# Nanobody mutations against a PepSY domain-containing protein

The nanobody covers an acidic surface on a PepSY domain-containing protein from Alphaproteobacteria. This surface spans a helix rich in glutamate and alanine and a nearby turn between strands, lined with aspartate and threonine. All structures here are models, and each outcome reflects a computed assessment of the interface, with no affinity measured.

Target sequence: MTEATEQTRRFSVQARHVDAHHARVLEETSFEAAAVAYAEEFGLPFADEHEMSVVVRDLDNGHQHSFRIDLDTGDTTATG

Starting nanobody: QVQLQESGGGLVQPGGSLRLSCAASGFTFSIRGMGWFRQAPGKEREFVAASNLRIGRTNYADSVKGRFTISTDNAKNTVYLQMNSLNSGDTAVYYCAARVRPAKGLRSPSAYDYWGQGTQVTVSS

Modelled complex:
Amino acid sequence: MTEATEQTRRFSVQARHVDAHHARVLEETSFEAAAVAYAEEFGLPFADEHEMSVVVRDLDNGHQHSFRIDLDTGDTTATG
Amino acid sequence: QVQLQESGGGLVQPGGSLRLSCAASGFTFSIRGMGWFRQAPGKEREFVAASNLRIGRTNYADSVKGRFTISTDNAKNTVYLQMNSLNSGDTAVYYCAARVRPAKGLRSPSAYDYWGQGTQVTVSS
């Protein structure tokens, strides 16, 4: 825990409809930021899909949230 | 810590084409995405196109889709905007923008951390 700058936390992120073993660990400031970062890094560059669903888990406390992400705009909606 | 410099603007007739370039320098390895915005006199800066530099996904404003193409040359840290079939509504100062953080609302100027000084595009009959 620090007070010096904007604090990041470690999150495990995975797409809902792909193999759970492909989860990625990201360091971001919030659940939503981790979800957006995952979609940006691991989205489908050639697919016709316009959205992705992801599950984000905070690795320190185990809290988990789900998001739906517009792959074109980055807009996100919490879904769980 | 990122500097952006646009080039390629100018005067063009309706139906013509221009290619804008934006060269990035500084901490370019931190750039996650780049885009183009434009601003006509008396109007707010509006989204034109953006590219996710990690996976290459692109996104266009409806008003330019099919006419404009964003592309990148990662070896030169440069993004391009090919503008075809230009009309008077495309007259504006075009700004290159870069972001170094994940962001939602990638069509909003607030998603971008660094901006160039702009290049004028004028479409006149």

Numbering runs sequentially along each chain and follows no antibody scheme. Each round mutates the baseline, which is the best design so far and initially the starting nanobody. Mutations always refer to the binder.

## 1. N59K

With N59K in CDR2, predicted affinity decreases. N59 rests against target D72 and hydrogen-bonds to its backbone, whereas the lysine variant cannot be placed reliably. A positive charge might seem suited to an aspartate, but the longer side chain may fit poorly this close to the turn.

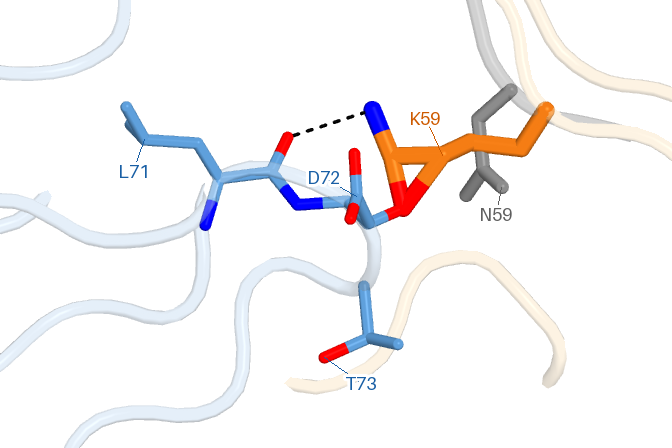
N59K near target L71, D72 and T73, with the old side chain in gray, the new one in orange and target residues in blue. Only one of the repeated predictions is pictured each time, with dashes for its possible hydrogen bonds; the discussion ignores those that don't recur across predictions.

## 2. K104D

The K104D variant is expected to be a weaker binder. In CDR3, K104 lies along target E32 and forms a salt bridge with it. The variant has no dependable pose, but a likely explanation is that aspartate turns this attraction into repulsion.

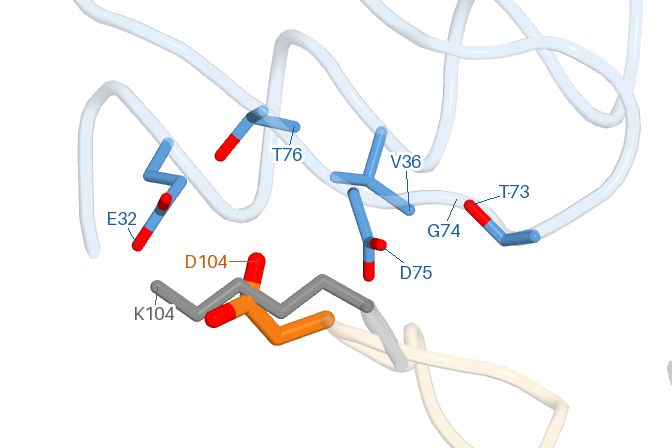
K104D laid onto the earlier pose, near target E32, V36 and D75.

## 3. R57F

Predicted affinity decreases with R57F. In CDR2, R57 hydrogen-bonds to the backbone of target L44 and E49, contacts L71 and pairs with the charge of D72. Phenylalanine could cover a leucine but offers no side-chain hydrogen bonds, which may be why the docking becomes uncertain.

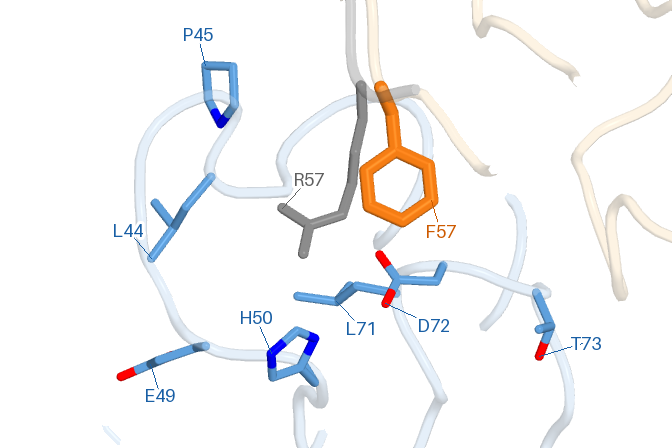
R57F laid onto the earlier pose, near target L44, E49, L71 and D72.

## 4. N59Q

N59Q is expected to give a weaker binder. Glutamine keeps the amide with which N59 meets the backbone of target D72, but carries it one carbon farther out, and the model settles on no clear pose. Together with N59K, this suggests that length matters here regardless of charge.

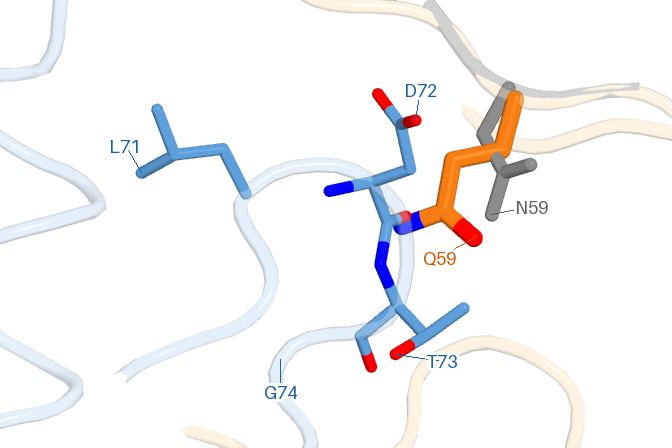
N59Q laid onto the earlier pose, beside target L71 through G74.

## 5. R101I

For R101I in CDR3, predicted affinity decreases. R101 forms a salt bridge with target E6, outside the main patch, and the variant's placement is unreliable. Losing that bridge may contribute, or a branched hydrophobic residue may simply suit this peripheral loop position poorly.

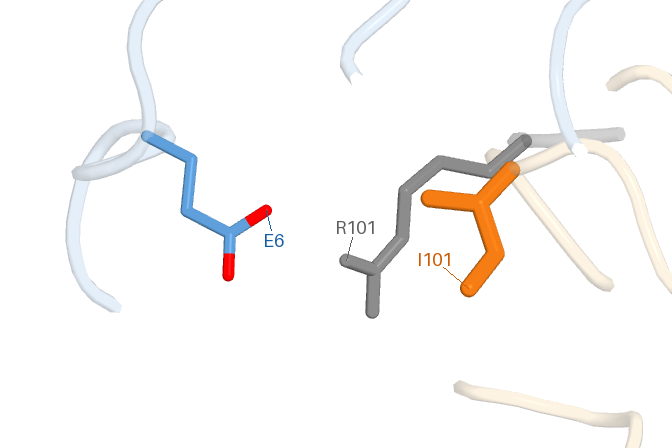
R101I with target E6.

## 6. P102L

P102L yields what is expected to be a weaker binder. The CDR3 proline sits against V36 and A37 on the target helix, while no trustworthy pose emerges for leucine. Proline's compact ring may both fit this shallow surface and hold the loop in shape.

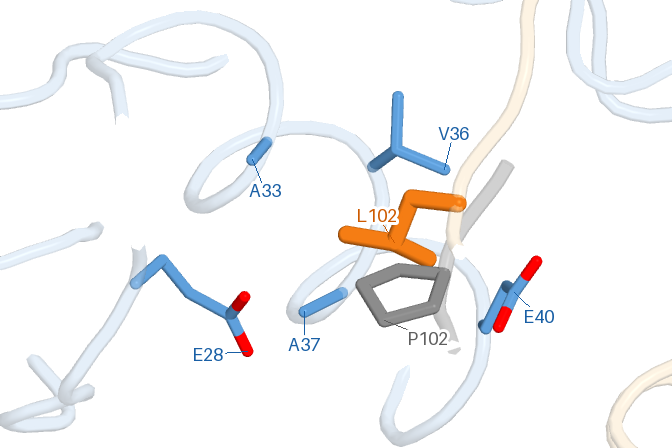
P102L near target A33, V36, A37 and E40.

## 7. R99K and P102Y

Predicted affinity decreases when R99K and P102Y are combined in CDR3. In the baseline, R99 forms a salt bridge with target E40, and P102 covers V36 and A37. Lysine keeps the charge with less reach, and tyrosine is much bulkier than proline. The variant's pose is unresolved, and neither mutation can be singled out.

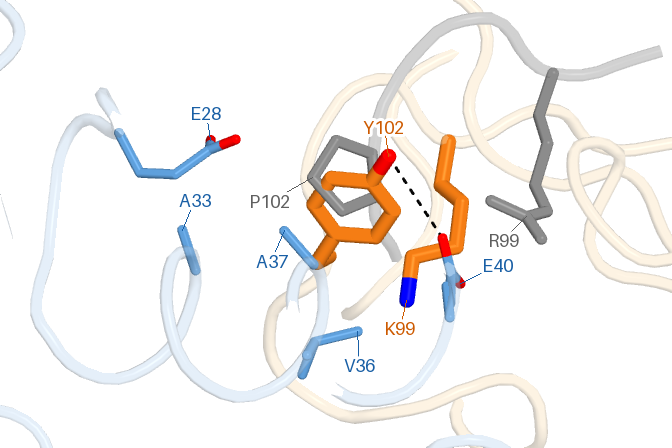
P102Y and R99K near target V36, A37 and E40.

## 8. I55L

With I55L in CDR2, predicted affinity increases greatly. I55 contacts target E40, E41 and G43, and leucine keeps E40 and G43 while leaving E41.

The neighbors shift too. Binder R32 loses its salt bridge to target E28 and settles against E40, while binder N52 moves its hydrogen bond from the backbone of E40 to the side chain. Binder R57 gains a bond to the target F46 backbone, and binder R54 stops resting against E41. Moving the side-chain branch outward may let CDR2 seat better on the helix. I55L enters the baseline.

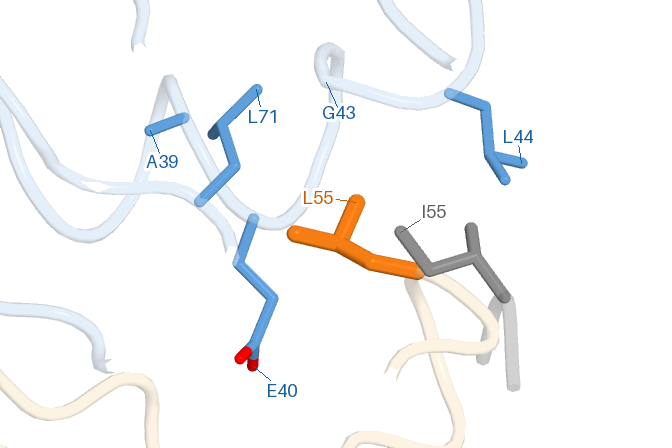
I55L near target E40, G43 and L71, with the old binder laid onto the new pose.

## 9. R54K and L106G

The pairing of R54K in CDR2 with L106G in CDR3 is expected to make a weaker binder. K54 reproduces the arginine's contact with target E40 and its salt bridge to E41. G106 keeps the backbone hydrogen bond to target T73 but loses leucine's packing against T73 and G74. Elsewhere, binder P102 gains target A33, and binder R32 loses packing with E40. The missing side chain at 106 is a plausible cause, although it is not tested alone.

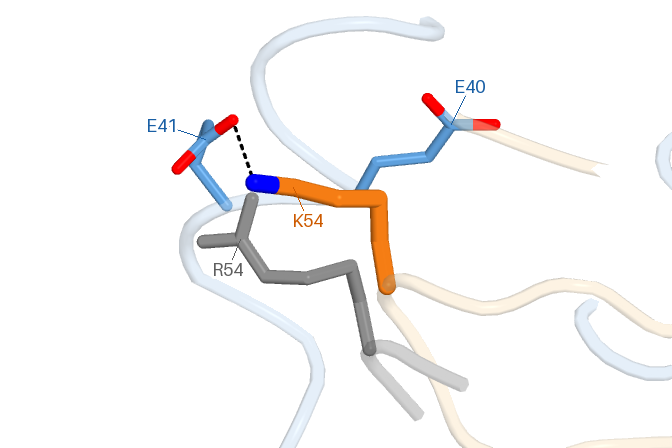
R54K beside target E40 and E41.

## 10. L55H

Predicted affinity decreases sharply with L55H. Histidine hydrogen-bonds to the backbone of target E40 and contacts E40, E41 and L44, but gives up leucine's contact with G43. Binder N52 loses its hydrogen bond to E40, and binder R54 and R57 lose packing with target E40 and D72, respectively. The polar ring seems to unsettle CDR2, at a cost its own hydrogen bond does not repay.

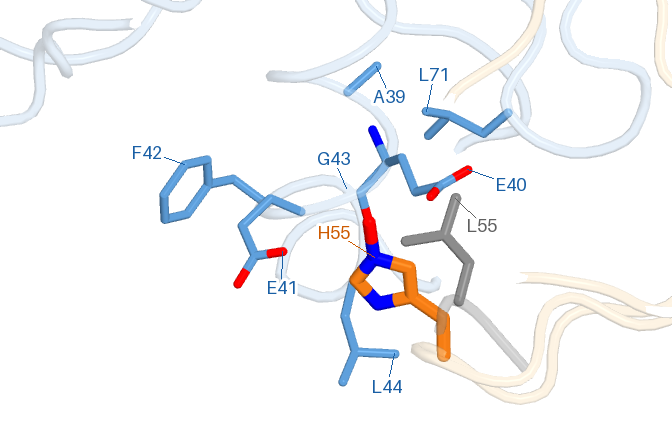
L55H among target E40, E41, G43 and L44.

## 11. R54K and L55V

A much weaker binder is expected from R54K with L55V. In the baseline, R54 engages target E40 and E41, and L55 covers E40 and G43. The variant cannot be docked with confidence. Valine is shorter than leucine and branches near the backbone like isoleucine, making it the likelier cause, but lysine may contribute.

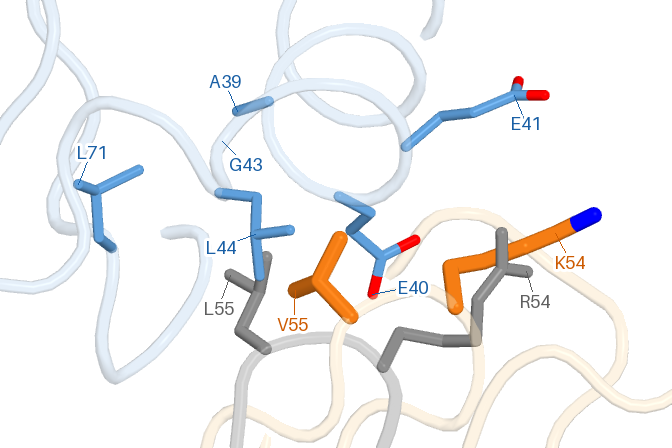
L55V and R54K near target E40, E41 and G43.

## 12. L106W

Predicted affinity increases with L106W. Tryptophan keeps the backbone hydrogen bond to target T73 and the packing against T73 and G74, and extends to V36, E40, L71 and D72. Binder P102 gains target A33, while binder R54 loses its salt bridge to E41. The broad indole ring probably helps by filling the space between helix and turn. L106W joins I55L in the baseline.

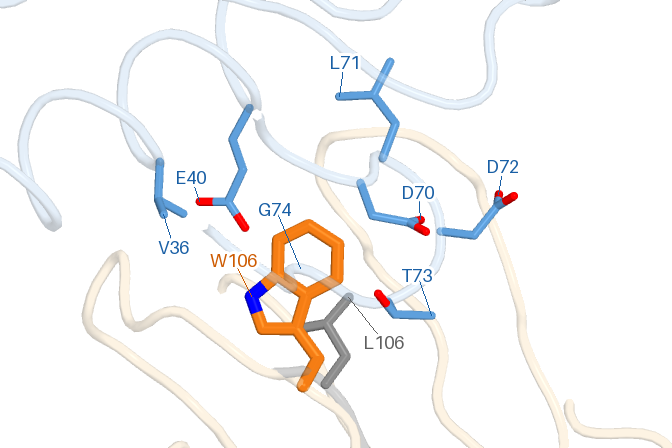
L106W among target V36, E40 and L71 through G74.

## 13. A103V

A103V leaves predicted affinity about the same. At this CDR3 position, both alanine and valine only graze target V36, so the added bulk apparently finds little to cover. The baseline keeps alanine.

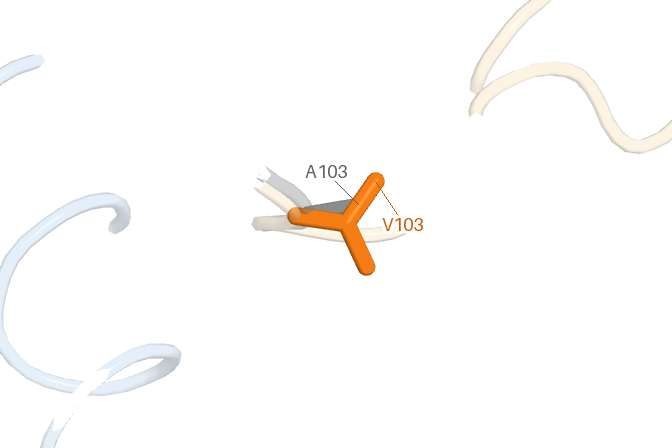
A103V, with no target residue close enough to be drawn.

## 14. R54M

The R54M variant is expected to bind about as well as the baseline. R54 now simply lies against target E40. Methionine keeps that contact and adds E41, which also gains a salt bridge from binder R32. A positive charge at 54 therefore appears dispensable here, but the mutation is not carried forward.

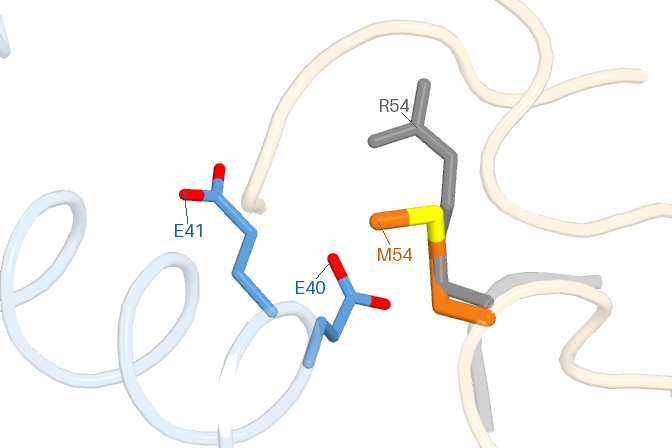
R54M beside target E40 and E41.

## 15. R101Q

Predicted affinity is essentially unchanged by R101Q. In this baseline, R101 only brushes target E6, and glutamine makes no persistent target contact. The contrast with R101I could reflect glutamine's polarity or the already faded salt bridge, since the two baselines differ. R101 stays.

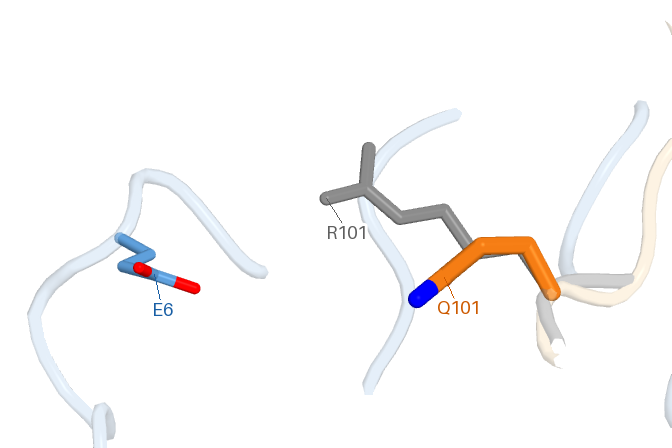
R101Q with target E6.

## 16. P102L and G105H

With P102L and G105H together in CDR3, predicted affinity decreases greatly. Proline covers target A33, V36 and A37, but leucine retains only A37. H105 contacts and hydrogen-bonds to target D75, while glycine's backbone bond to G74 disappears.

Binder R32 and R54 gain salt bridges to target E41, and binder K104 gains a backbone bond to D75. However, K104 loses packing with target T76, as does binder R57 with D72. The new polar contacts seem not to offset the poorer fit. P102L is also unfavorable alone in round 6, but the share due to G105H is unknown.

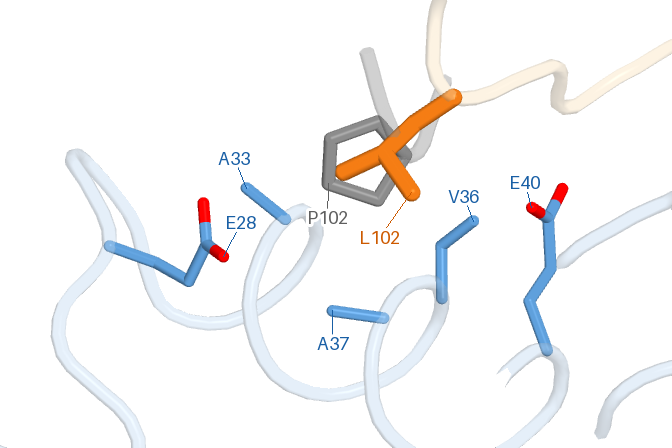
P102L near target A33, V36 and A37.

## 17. L55K

L55K is expected to produce a weaker binder. L55, which in this baseline contacts target E40, G43 and L71, gives way to a lysine that rests against P45 instead. Binder N52 again loses its hydrogen bond to E40, although binder R54 regains its salt bridge to target E41 and binder R57 bonds to the target L44 backbone. Despite the surrounding acids, this spot appears to prefer a nonpolar side chain.

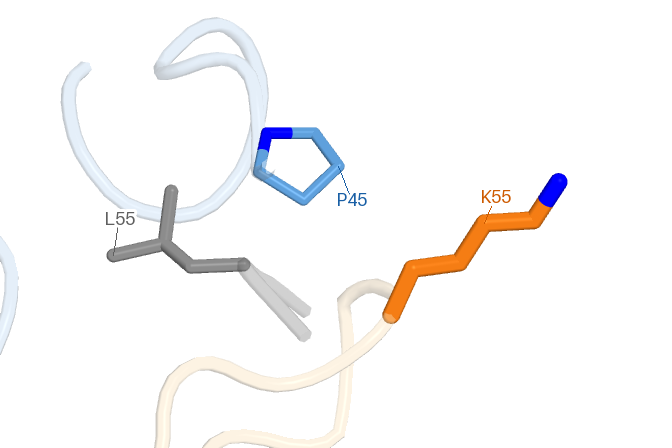
L55K near target P45, with the old binder laid onto the new pose.

## 18. R57N and N59V

Predicted affinity increases when R57N and N59V are made together in CDR2. R57 hydrogen-bonds to the backbone of target F46 and E49 and forms a salt bridge with D72. N57 instead bonds to the backbone of A47 and L71 and to the D72 side chain, lying close against these residues. V59 trades asparagine's hydrogen bond to the D72 backbone for packing against D72 and T73. Binder W106 loses its contact with target E40.

Short side chains may let CDR2 fit the turn more snugly, although neither mutation can be credited alone. Both enter the baseline.

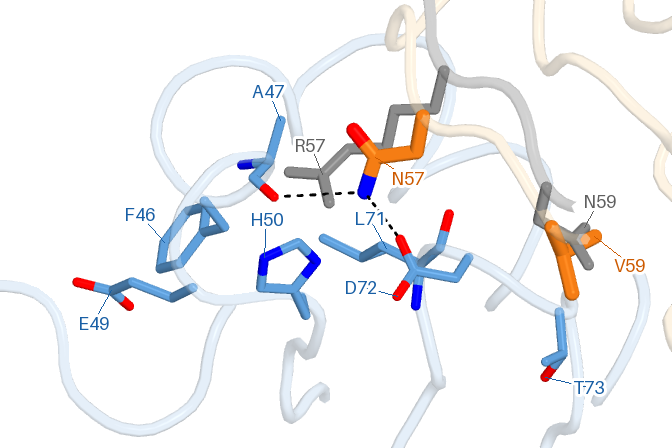
R57N and N59V near target A47, L71, D72 and T73.

## The final design and what the target favors

The best design carries I55L, R57N, N59V and L106W. Its modelled interface is confident, and it is expected to be a much stronger binder than the starting nanobody.

Final nanobody: QVQLQESGGGLVQPGGSLRLSCAASGFTFSIRGMGWFRQAPGKEREFVAASNLRLGNTVYADSVKGRFTISTDNAKNTVYLQMNSLNSGDTAVYYCAARVRPAKGWRSPSAYDYWGQGTQVTVSS

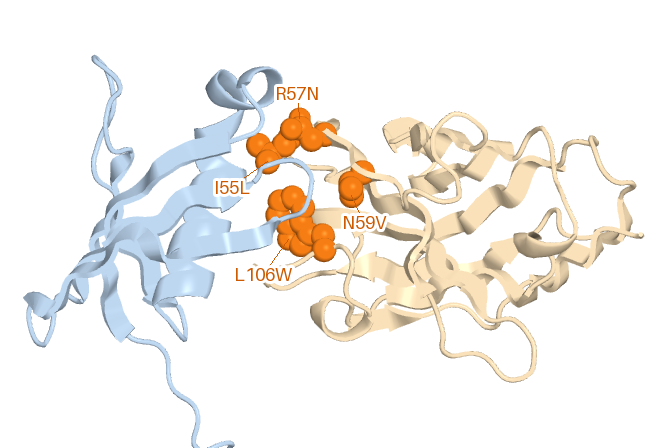
The final complex, with the target in pale blue, the binder in pale orange and side chains that differ from the start as orange spheres.

On the target helix, the predictions favor polar partners around E40, with close nonpolar packing on either side. Binder R32 and R99 form salt bridges with E40 and N52 hydrogen-bonds to it, though none is mutated alone. Leucine is preferred at 55, against target E40, G43 and L71, and proline at 102, over A33, V36 and A37.

At the target turn, they favor a large aromatic residue at 106, covering L71 through G74, and a short hydrogen-bonding residue at 57 paired with a small hydrophobic one at 59. Binder G105 and W106 add backbone bonds to target G74 and T73, and binder R107 pairs with target D75. Positions 54, 101 and 103 tolerate methionine, glutamine and valine, respectively, without predicted gain.

The predictions disfavor histidine or lysine at 55, phenylalanine at 57, long side chains at 59, isoleucine at 101, bulk in place of P102, and an acid at 104 facing target E32. Acidic as this surface is, adding positive charge does not help where it is tried, and the predicted gains come with side chains whose shape appears to fit the helix and turn.